# A helical minibinder against an F5/8 type C domain

The starting design is a 67-residue minibinder that lays its second and third helices against a loop-rich face of an F5/8 type C domain-containing protein from Streptosporangium canum. All structures and effects on binding described here come from computational prediction, not from experiment.

Target sequence: MNKQELRVPVRVQEPPAKGPGDNVALGEQAFASSAHGNFPVCGGVDGNKDHAQWGTRTGWNDATPTIFPDSYGVRFPTPQRIDQVELLTIDSAGSPATRFGVKDWDVQVLTDGQWQTVAQVRGNTAGLVTSQFAATTAEAVQVVIYASNDARYSRIMELEVRGA

Starting binder sequence: NIIDELAGMDFKNIFEIQEAFVDRLEAKFASGNFSPEERKKIIKKEAKQLYIFIQQWLKKKEEEAKQ

Here is the predicted structure of the unmutated complex.
């Protein structure tokens, strides 16, 4: 089976070009203040939101328990026009966000070499939080986490960034 | 030694391992006089050992699932 047989399409691994409404963070270069070896930084931008695979195939977890702030982010190969950040933390029946999720953070964008805070979340108990802001062209996005609900670890299932 | 204490315990998931580990770190710091710098050094050292423990634990669970 090959591309010459158009009647049996093969999904091309090469992703489509990213544009408005797309997750521009997907598969891009992640970075963090620390990373536990079981939780490489790519786990927060890998598109895998399956909580059952936390710690085996996906997820980011910092490596400095009880020490805050922590940070997690993504760098774009070229600046992206963006207007929304979605943070998915741990939130499952046995491991709820009210216990293990991130609680307090700033959403920051890197513009002209300078970090700017575009949203602040405080007192979070939800598994998914959407932060919307005026569209800007950013080199990178990060969250700076000042607290988690267990006060021990920062845990992120996925960080998504929306093209404007 | 924190990791030796964990080795004698049964865990259902990584969250239980992490909770047990941090409980013991906090008890250690509560029972002694550690500067902030000493605490960071201990945390970093023990976190490396916890990584090894979790990797071994995951491998054991994977092998048990094949049987």
């Amino acid at each position: 089976m090959n591309k010459q047989e158009l009647r049996v399409p093969v999904r091309v691994q090469e992703p489509p070009a990213k544009g408005p409404g797309d997750n521009v963070a997907l598969g891009e270069q992640a970075f963090a203040s620390s990373a536990h070896g079981n939780f490489p930084v790519c786990g927060g931008v890998d598109g895998n939101k399956d909580h059952a695979q936390w710690g085996t195939r996906t997820g980011w977890n910092d490596a400095t328990p009880t020490i805050f702030p922590d940070s997690y982010g993504v760098r774009f190969p070229t600046p992206q026009r963006i207007d929304q950040v979605e943070l998915l933390t741990i939130d499952s029946a046995g491991s709820p966000a009210t216990r293990f999720g991130v609680k307090d953070w700033d959403v920051q964008v890197l513009t002209d070499g300078q970090w700017q805070t575009v949203a602040q979340v405080r007192g979070n108990t939800a598994g998914l939080v959407t932060s919307q802001f005026a569209a800007t062209t950013a080199e990178a996005v990060q969250v700076v986490i000042y607290a988690s609900n267990d006060a021990r670890y920062s845990r992120i299932m996925e960080l998504e960034v929306r093209g404007a | 030694n924190i990791i030796d204490e964990l080795a004698g315990m049964d865990f259902k998931n990584i969250f239980e391992i992490q909770e047990a580990f941090v409980d013991r770190l906090e008890a250690k710091f509560a029972s002694g006089n550690f500067s902030p710098e000493e605490r960071k050094k201990i945390i970093k050292k023990e976190a490396k050992q916890l990584y090894i423990f979790i990797q071994q634990w995951l491998k054991k669970k994977e092998e048990e699932a094949k049987q």

On the binder's second helix, I14 meets target F39 and G55, while F15 nestles among target W54, I90, S95, F100 and R155. Binder Q18 hydrogen-bonds to target N61 and R155, and V22 rests against target R152 and Y153. Binder E19 forms a salt bridge with target R99, as D23 and E26 do with target R152. On the third helix, K40 and I43 cover the target loop bearing P65 and I67, and Y51 and I54 lie along target H36 to N38.

Each variant is built on the current lead, initially this design, and compared with it.

## 1. Positions 15, 23 and 43

The mutations are F to L at position 15, D to Q at position 23 and I to M at position 43. The variant underperforms badly in silico. Leucine no longer reaches target W54, and neutral glutamine gives up the salt bridge to target R152, while methionine keeps the isoleucine's contacts. Binder E19 also loses a backbone hydrogen bond with target R152, and Y51 loses touch with target H36. Either of the first two mutations could be costly.

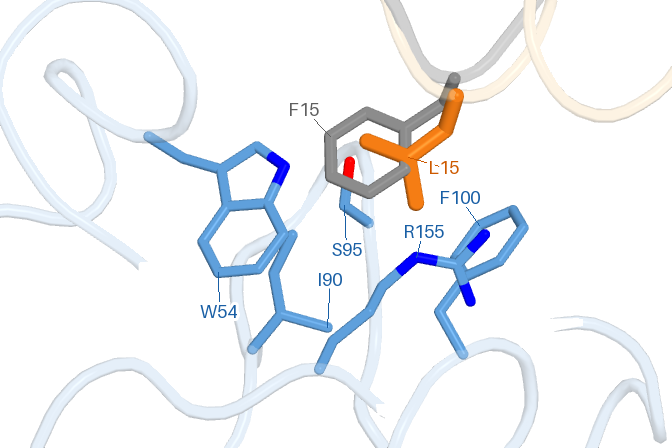
F to L at position 15 beside target W54, I90, S95, F100 and R155, with the old side chain gray, the new one orange and target residues blue. Only one of the repeated predictions is pictured each time, with dashes for its possible hydrogen bonds; some don't hold up in repeat predictions, and the text doesn't count them.

## 2. Positions 19, 34 and 58

The calculation favors the combination of E to D at position 19, F to Y at position 34 and L to K at position 58. The shorter aspartate leaves target F100 but pairs with both R99 and R152, despite the nearby negative charge of target D150. Lysine hydrogen-bonds to the backbone of target G55, which leucine only grazed, and binder A47 comes against target P65. Position 34 makes no lasting contact. The new polar interactions plausibly explain the gain, though neither is isolated. All three mutations enter the current lead.

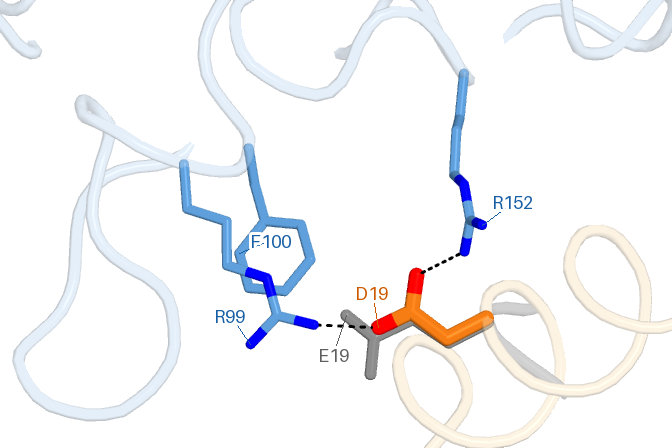
E to D at position 19, with target R99, F100 and R152.

## 3. Positions 15, 19 and 43

This variant carries F to L at position 15, D to E at position 19 and I to Y at position 43. It is strongly disfavored, and the model cannot place it reliably. Glutamate was accommodated in the starting design, so suspicion falls more on removing the ring beside target W54 or forcing a bulky tyrosine against target P65 and I67.

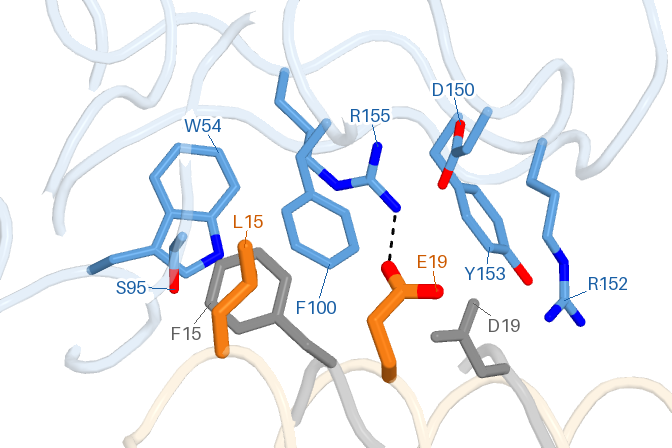
F to L at position 15 and D to E at position 19, near target W54, F100, R152 and R155.

## 4. Positions 15, 22 and 26

With F to K at position 15, V to E at position 22 and E to F at position 26, the design underperforms severely in silico. No dependable binding geometry emerges. The mutations put charges where nonpolar side chains met target W54, F100 and Y153, and remove an acidic partner of target R152. Any of these could contribute.

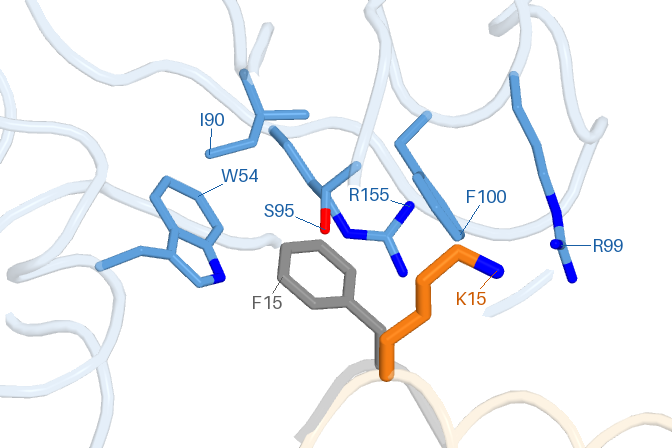
F to K at position 15, laid onto the earlier design's pose among target W54, I90, F100 and R155.

## 5. Position 40

K to R at position 40 makes essentially no difference to the calculation. Both side chains lean on target I67, probably through their aliphatic stems. The current lead keeps lysine.

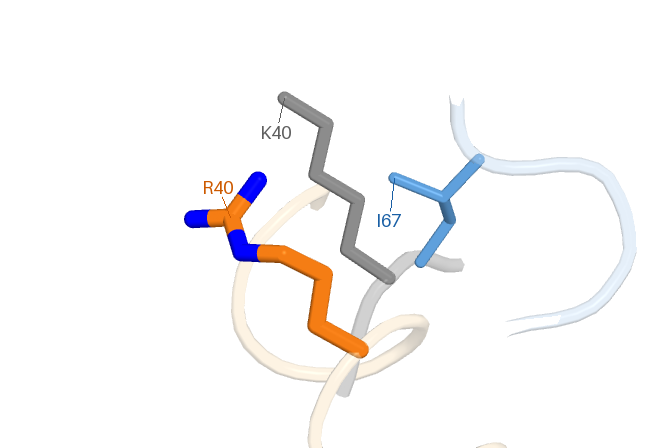
K to R at position 40, next to target I67.

## 6. Position 23

On its own, D to Q at position 23 is heavily disfavored by the calculation. The salt bridge with target R152 dwindles to a glancing contact, and a new contact between binder V22 and target T66 does not compensate. Glutamine is polar but uncharged, so the aspartate's charge appears to matter. This mutation could also account for much of the loss in variant 1.

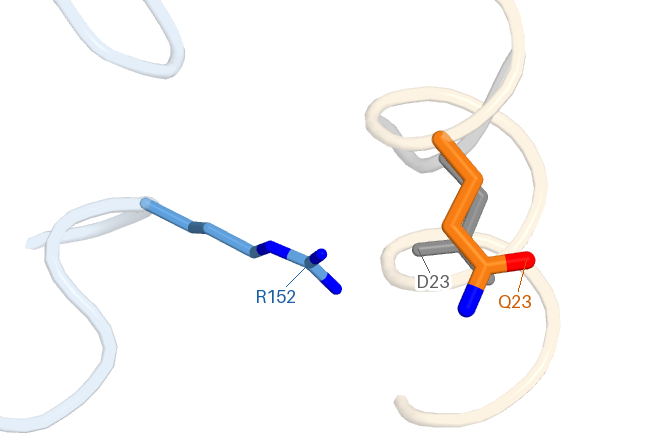
D to Q at position 23, next to target R152.

## 7. Positions 19, 22 and 47

Combining D to W at position 19, V to E at position 22 and A to Y at position 47 gives a variant that underperforms by a wide margin in silico. Its placement is too uncertain to read contacts from. Tryptophan cannot replace the salt bridges to target R99 and R152, glutamate adds charge near target Y153, and tyrosine may crowd target P65.

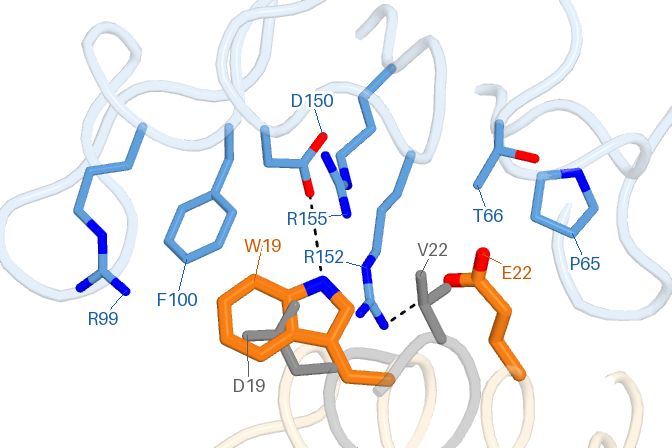
D to W at position 19 and V to E at position 22, near target P65, R99, D150 and R152.

## 8. Positions 14, 40 and 54

The calculation strongly disfavors I to V at position 14, K to R at position 40 and I to R at position 54 together. Valine falls short of target F39, and R54 leaves target N38 to brush H36. Binder Y51 also loses target N38, and K58 its bond to target G55. Since R40 was harmless alone, the other two mutations are the likelier causes.

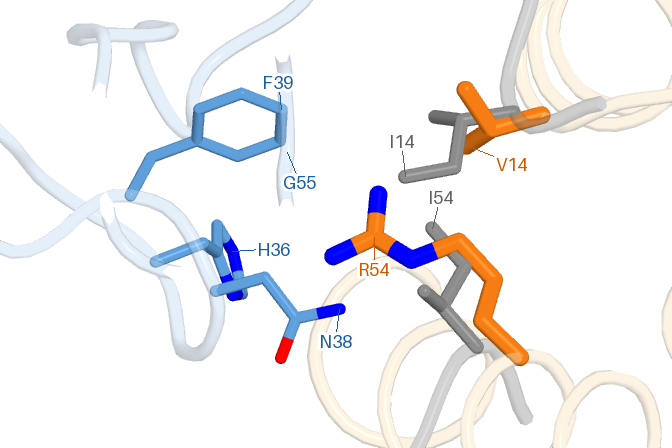
I to R at position 54 and I to V at position 14, with target H36, N38, F39 and G55.

## 9. Position 15

A single mutation, F to S at position 15, underperforms drastically in silico. The model no longer settles on a trustworthy complex. Small, polar serine cannot fill the space among target W54, I90, F100 and their neighbors, which suggests that the phenyl ring anchors the binder.

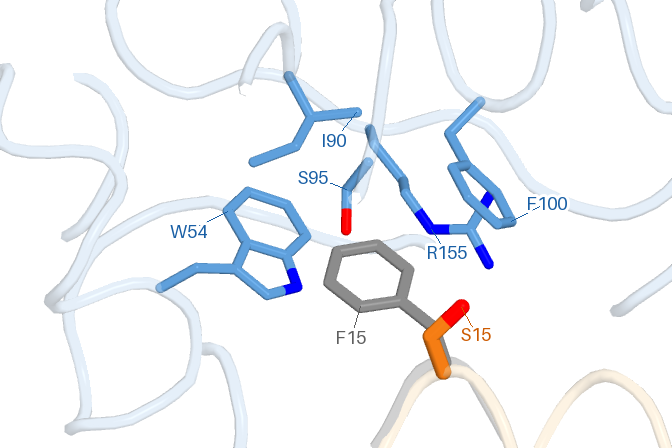
F to S at position 15, laid onto the earlier design's pose among target W54, I90, S95, F100 and R155.

## 10. Position 14

I to F at position 14 is disfavored by the calculation. Both residues touch target F39, so the contacts do not explain the drop. The rigid ring may simply fit less well.

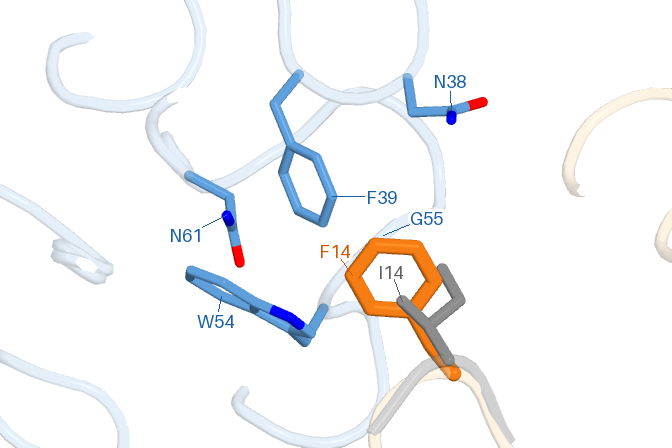
I to F at position 14, with target N38, F39, W54, G55 and N61.

## 11. Positions 18, 43 and 55

Here the mutations are Q to L at position 18, I to Q at position 43 and Q to N at position 55, and the variant greatly underperforms in silico. Leucine stays against target Y153, with a backbone hydrogen bond, but loses the bonds to target N61 and R155. Q43 trades nonpolar contact with target P65 and I67 for a bond to the P65 backbone, and N55 bonds to target N38. Binder F15 slips from target R155, and Y51 from target H36. The new hydrogen bonds apparently do not repay these losses.

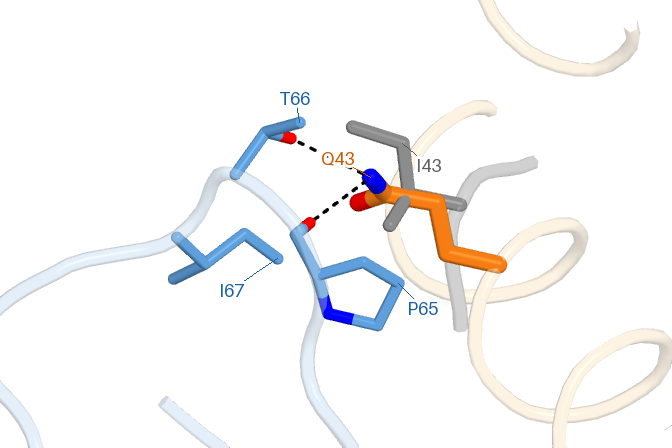
I to Q at position 43, with target P65, T66 and I67.

## 12. Position 14

The calculation sharply disfavors I to A at position 14. Alanine loses the contact with target F39. Taken with the phenylalanine result, this suggests that the site suits a medium-sized aliphatic side chain.

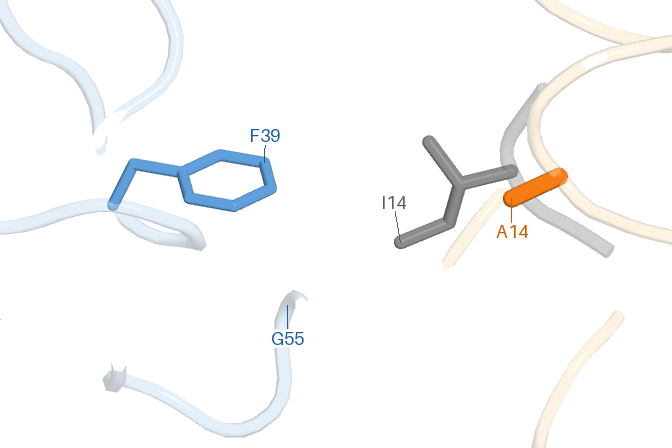
A close-up of I to A at position 14, with target F39 and G55.

## 13. Position 47

With A to S at position 47, the design outperforms the current lead in silico. Alanine rested on target P65, whereas serine only skims A63 and P65, and binder V22 now reaches that proline. These contacts do not clearly explain the gain, although a small hydroxyl is a reasonable neighbor for exposed loop backbone. Serine is carried forward.

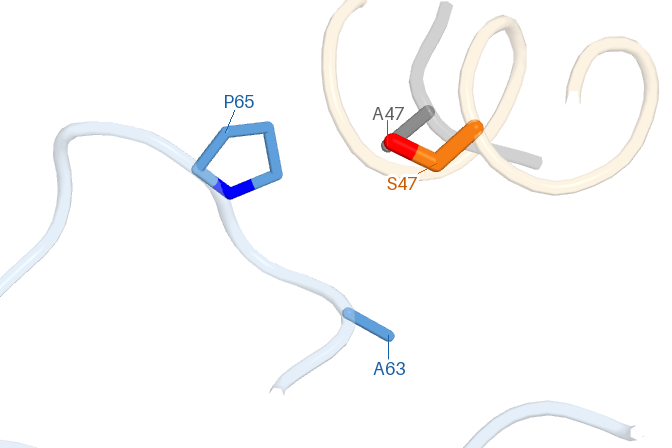
A to S at position 47, with target A63 and P65.

## 14. Positions 19, 22 and 58

D to I at position 19, V to F at position 22 and K to R at position 58 together underperform in silico. Isoleucine lies against target R99 and F100 but forms no salt bridges. Phenylalanine adds target T66, and arginine keeps the bond to target G55 while reaching T56. Binder S47 and Y51 gain interactions, but D23 loses its salt bridge to target R152, and K40 and I43 each lose contact area. The extra packing seems a poor exchange for charge pairing.

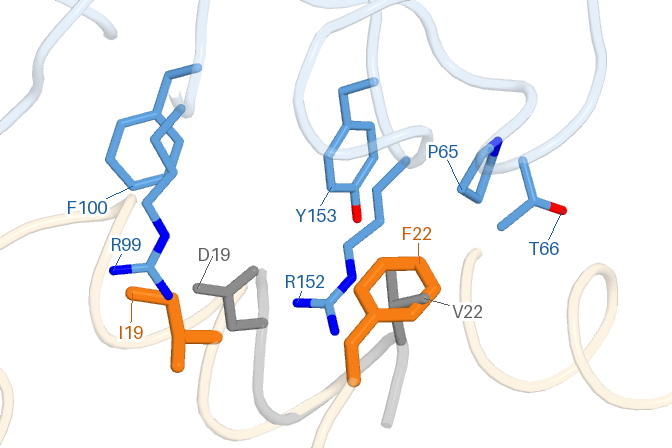
V to F at position 22 and D to I at position 19, with target P65, T66, R99, F100, R152 and Y153.

## 15. Positions 31, 58 and 62

The calculation is indifferent to S to A at position 31, K to Q at position 58 and E to A at position 62. Positions 31 and 62 have no stable target contact. Glutamine preserves the hydrogen bond to the backbone of target G55, suggesting that position 58 can use a donor without a charge. The current lead stands.

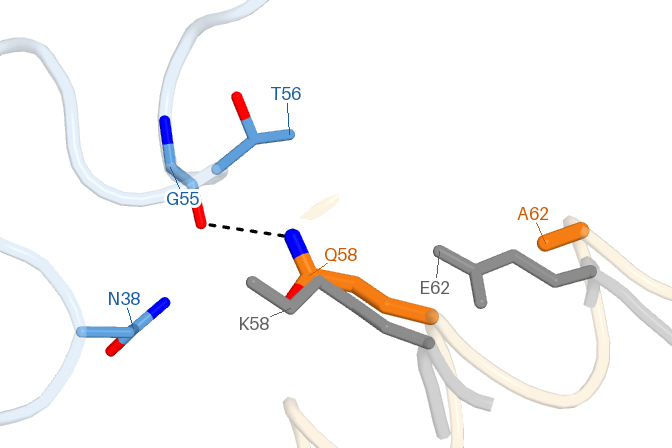
K to Q at position 58 and E to A at position 62, with target N38, G55 and T56.

## 16. Positions 14, 21 and 22

A variant with I to M at position 14, F to M at position 21 and V to P at position 22 is strongly disfavored. It yields no credible docking arrangement. In the current lead, I14 and F21 touch the target only lightly, while V22 meets target P65, R152 and Y153. Proline is the chief suspect because it tends to break helices, but its effect is not isolated.

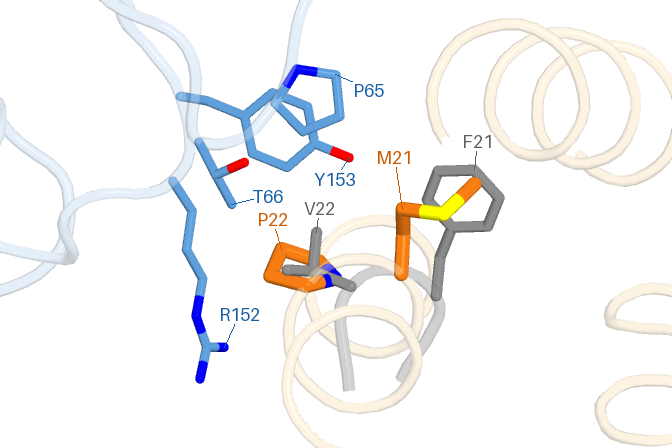
V to P at position 22 and F to M at position 21, with target P65, T66, R152 and Y153.

## 17. Position 54

I to V at position 54 performs on a par with the current lead in silico. Valine still meets target N38, so the extra carbon of isoleucine seems dispensable. The mutation is not adopted here.

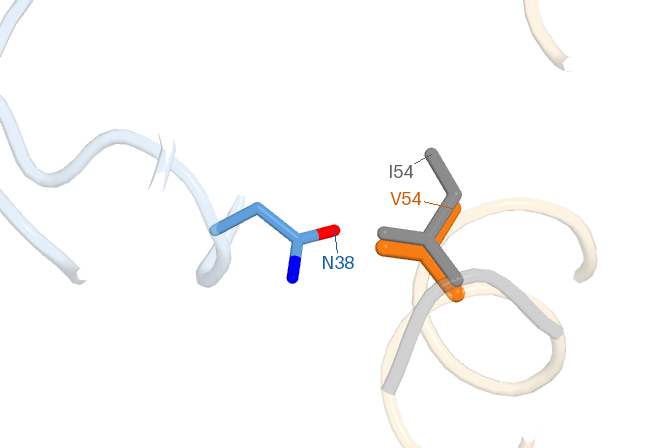
I to V at position 54, next to target N38.

## 18. Positions 7, 51 and 54

The set of A to V at position 7, Y to D at position 51 and I to V at position 54 is favored by the calculation. Tyrosine lay across target G37 and N38, whereas aspartate hydrogen-bonds to target H36 and the G37 backbone. Binder L50 also meets target H36, while V54 now only grazes target N38. With position 7 off the interface and V54 neutral alone, aspartate is the likeliest source of the gain, though it is not tested separately. All three mutations join the current lead.

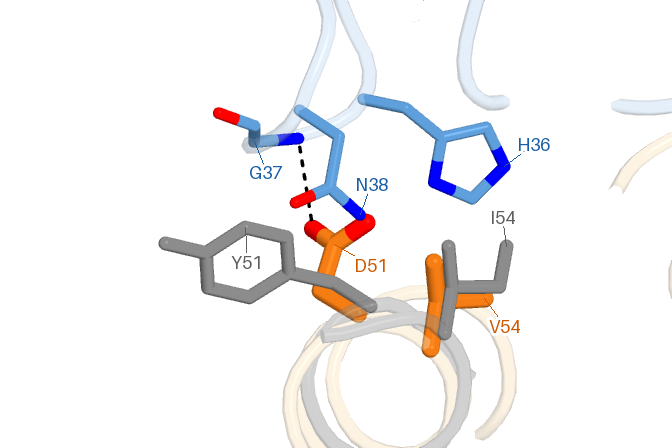
Y to D at position 51 and I to V at position 54, with target H36, G37 and N38.

## 19. Position 18

Q to I at position 18 underperforms markedly in silico, and the predicted complex becomes unreliable. Isoleucine lacks the amide that bonds to target N61 and R155. As with leucine in variant 11, a nonpolar side chain probably leaves these polar groups unsatisfied.

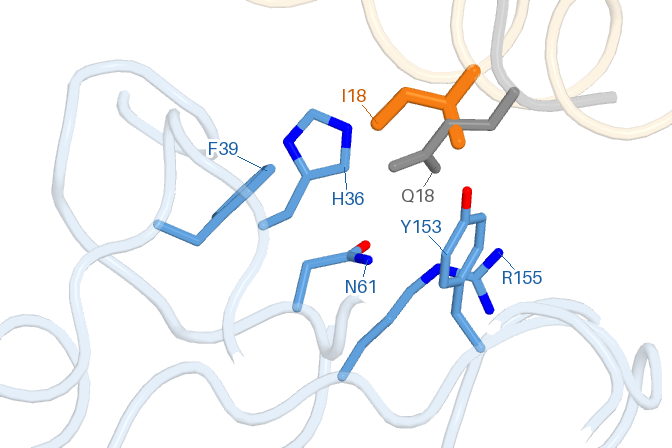
Q to I at position 18, with target H36, F39, N61, Y153 and R155.

## The final design

Variant 18 is the best overall. It far outperforms the starting design in silico and has a confidently predicted interface. It carries the mutations from variants 2, 13 and 18: V7, D19, Y34, S47, D51, V54 and K58. In this complex, binder S47 hydrogen-bonds to the backbone of target A63, Q55 bonds to target N38, and K44 touches target T64.

Final binder sequence: NIIDELVGMDFKNIFEIQDAFVDRLEAKFASGNYSPEERKKIIKKESKQLDIFVQQWKKKKEEEAKQ

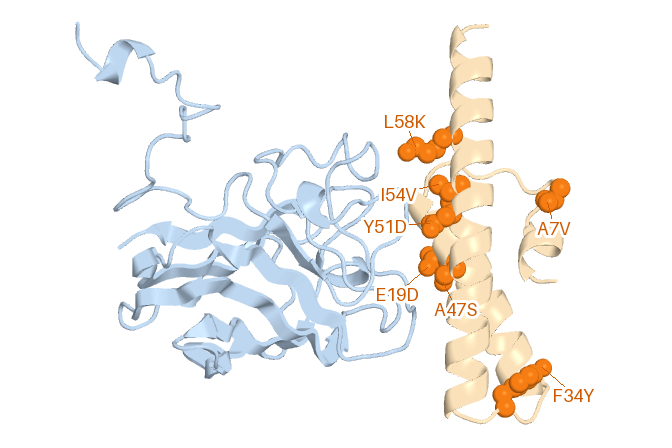
The final complex, with the target pale blue, the binder pale orange and side chains that differ from the start as orange spheres.

## What this target wants from a binder

On the binder's second helix, the predictions favor phenylalanine at position 15 among target W54, I90 and F100, and glutamine at position 18 between target N61 and R155. They favor acids at positions 19, 23 and 26 facing target R99 and R152, with the most direct evidence for D23. Valine serves at position 22. Isoleucine is preferred at position 14, although it makes no firm contact in the final complex.

On the third helix, the predictions favor keeping isoleucine at position 43 over target P65 and I67, with short polar side chains further along: serine at position 47 and probably aspartate at position 51. Position 58 accepts lysine or glutamine as a donor to target G55, and positions 40 and 54 tolerate conservative swaps.

The calculation disfavors replacing the ring at position 15 with a small polar group, making position 18 nonpolar, removing acids beside target R152, and putting a much smaller or larger residue at position 14. Proline or glutamate at position 22 also appears best avoided, though both occur only alongside other mutations.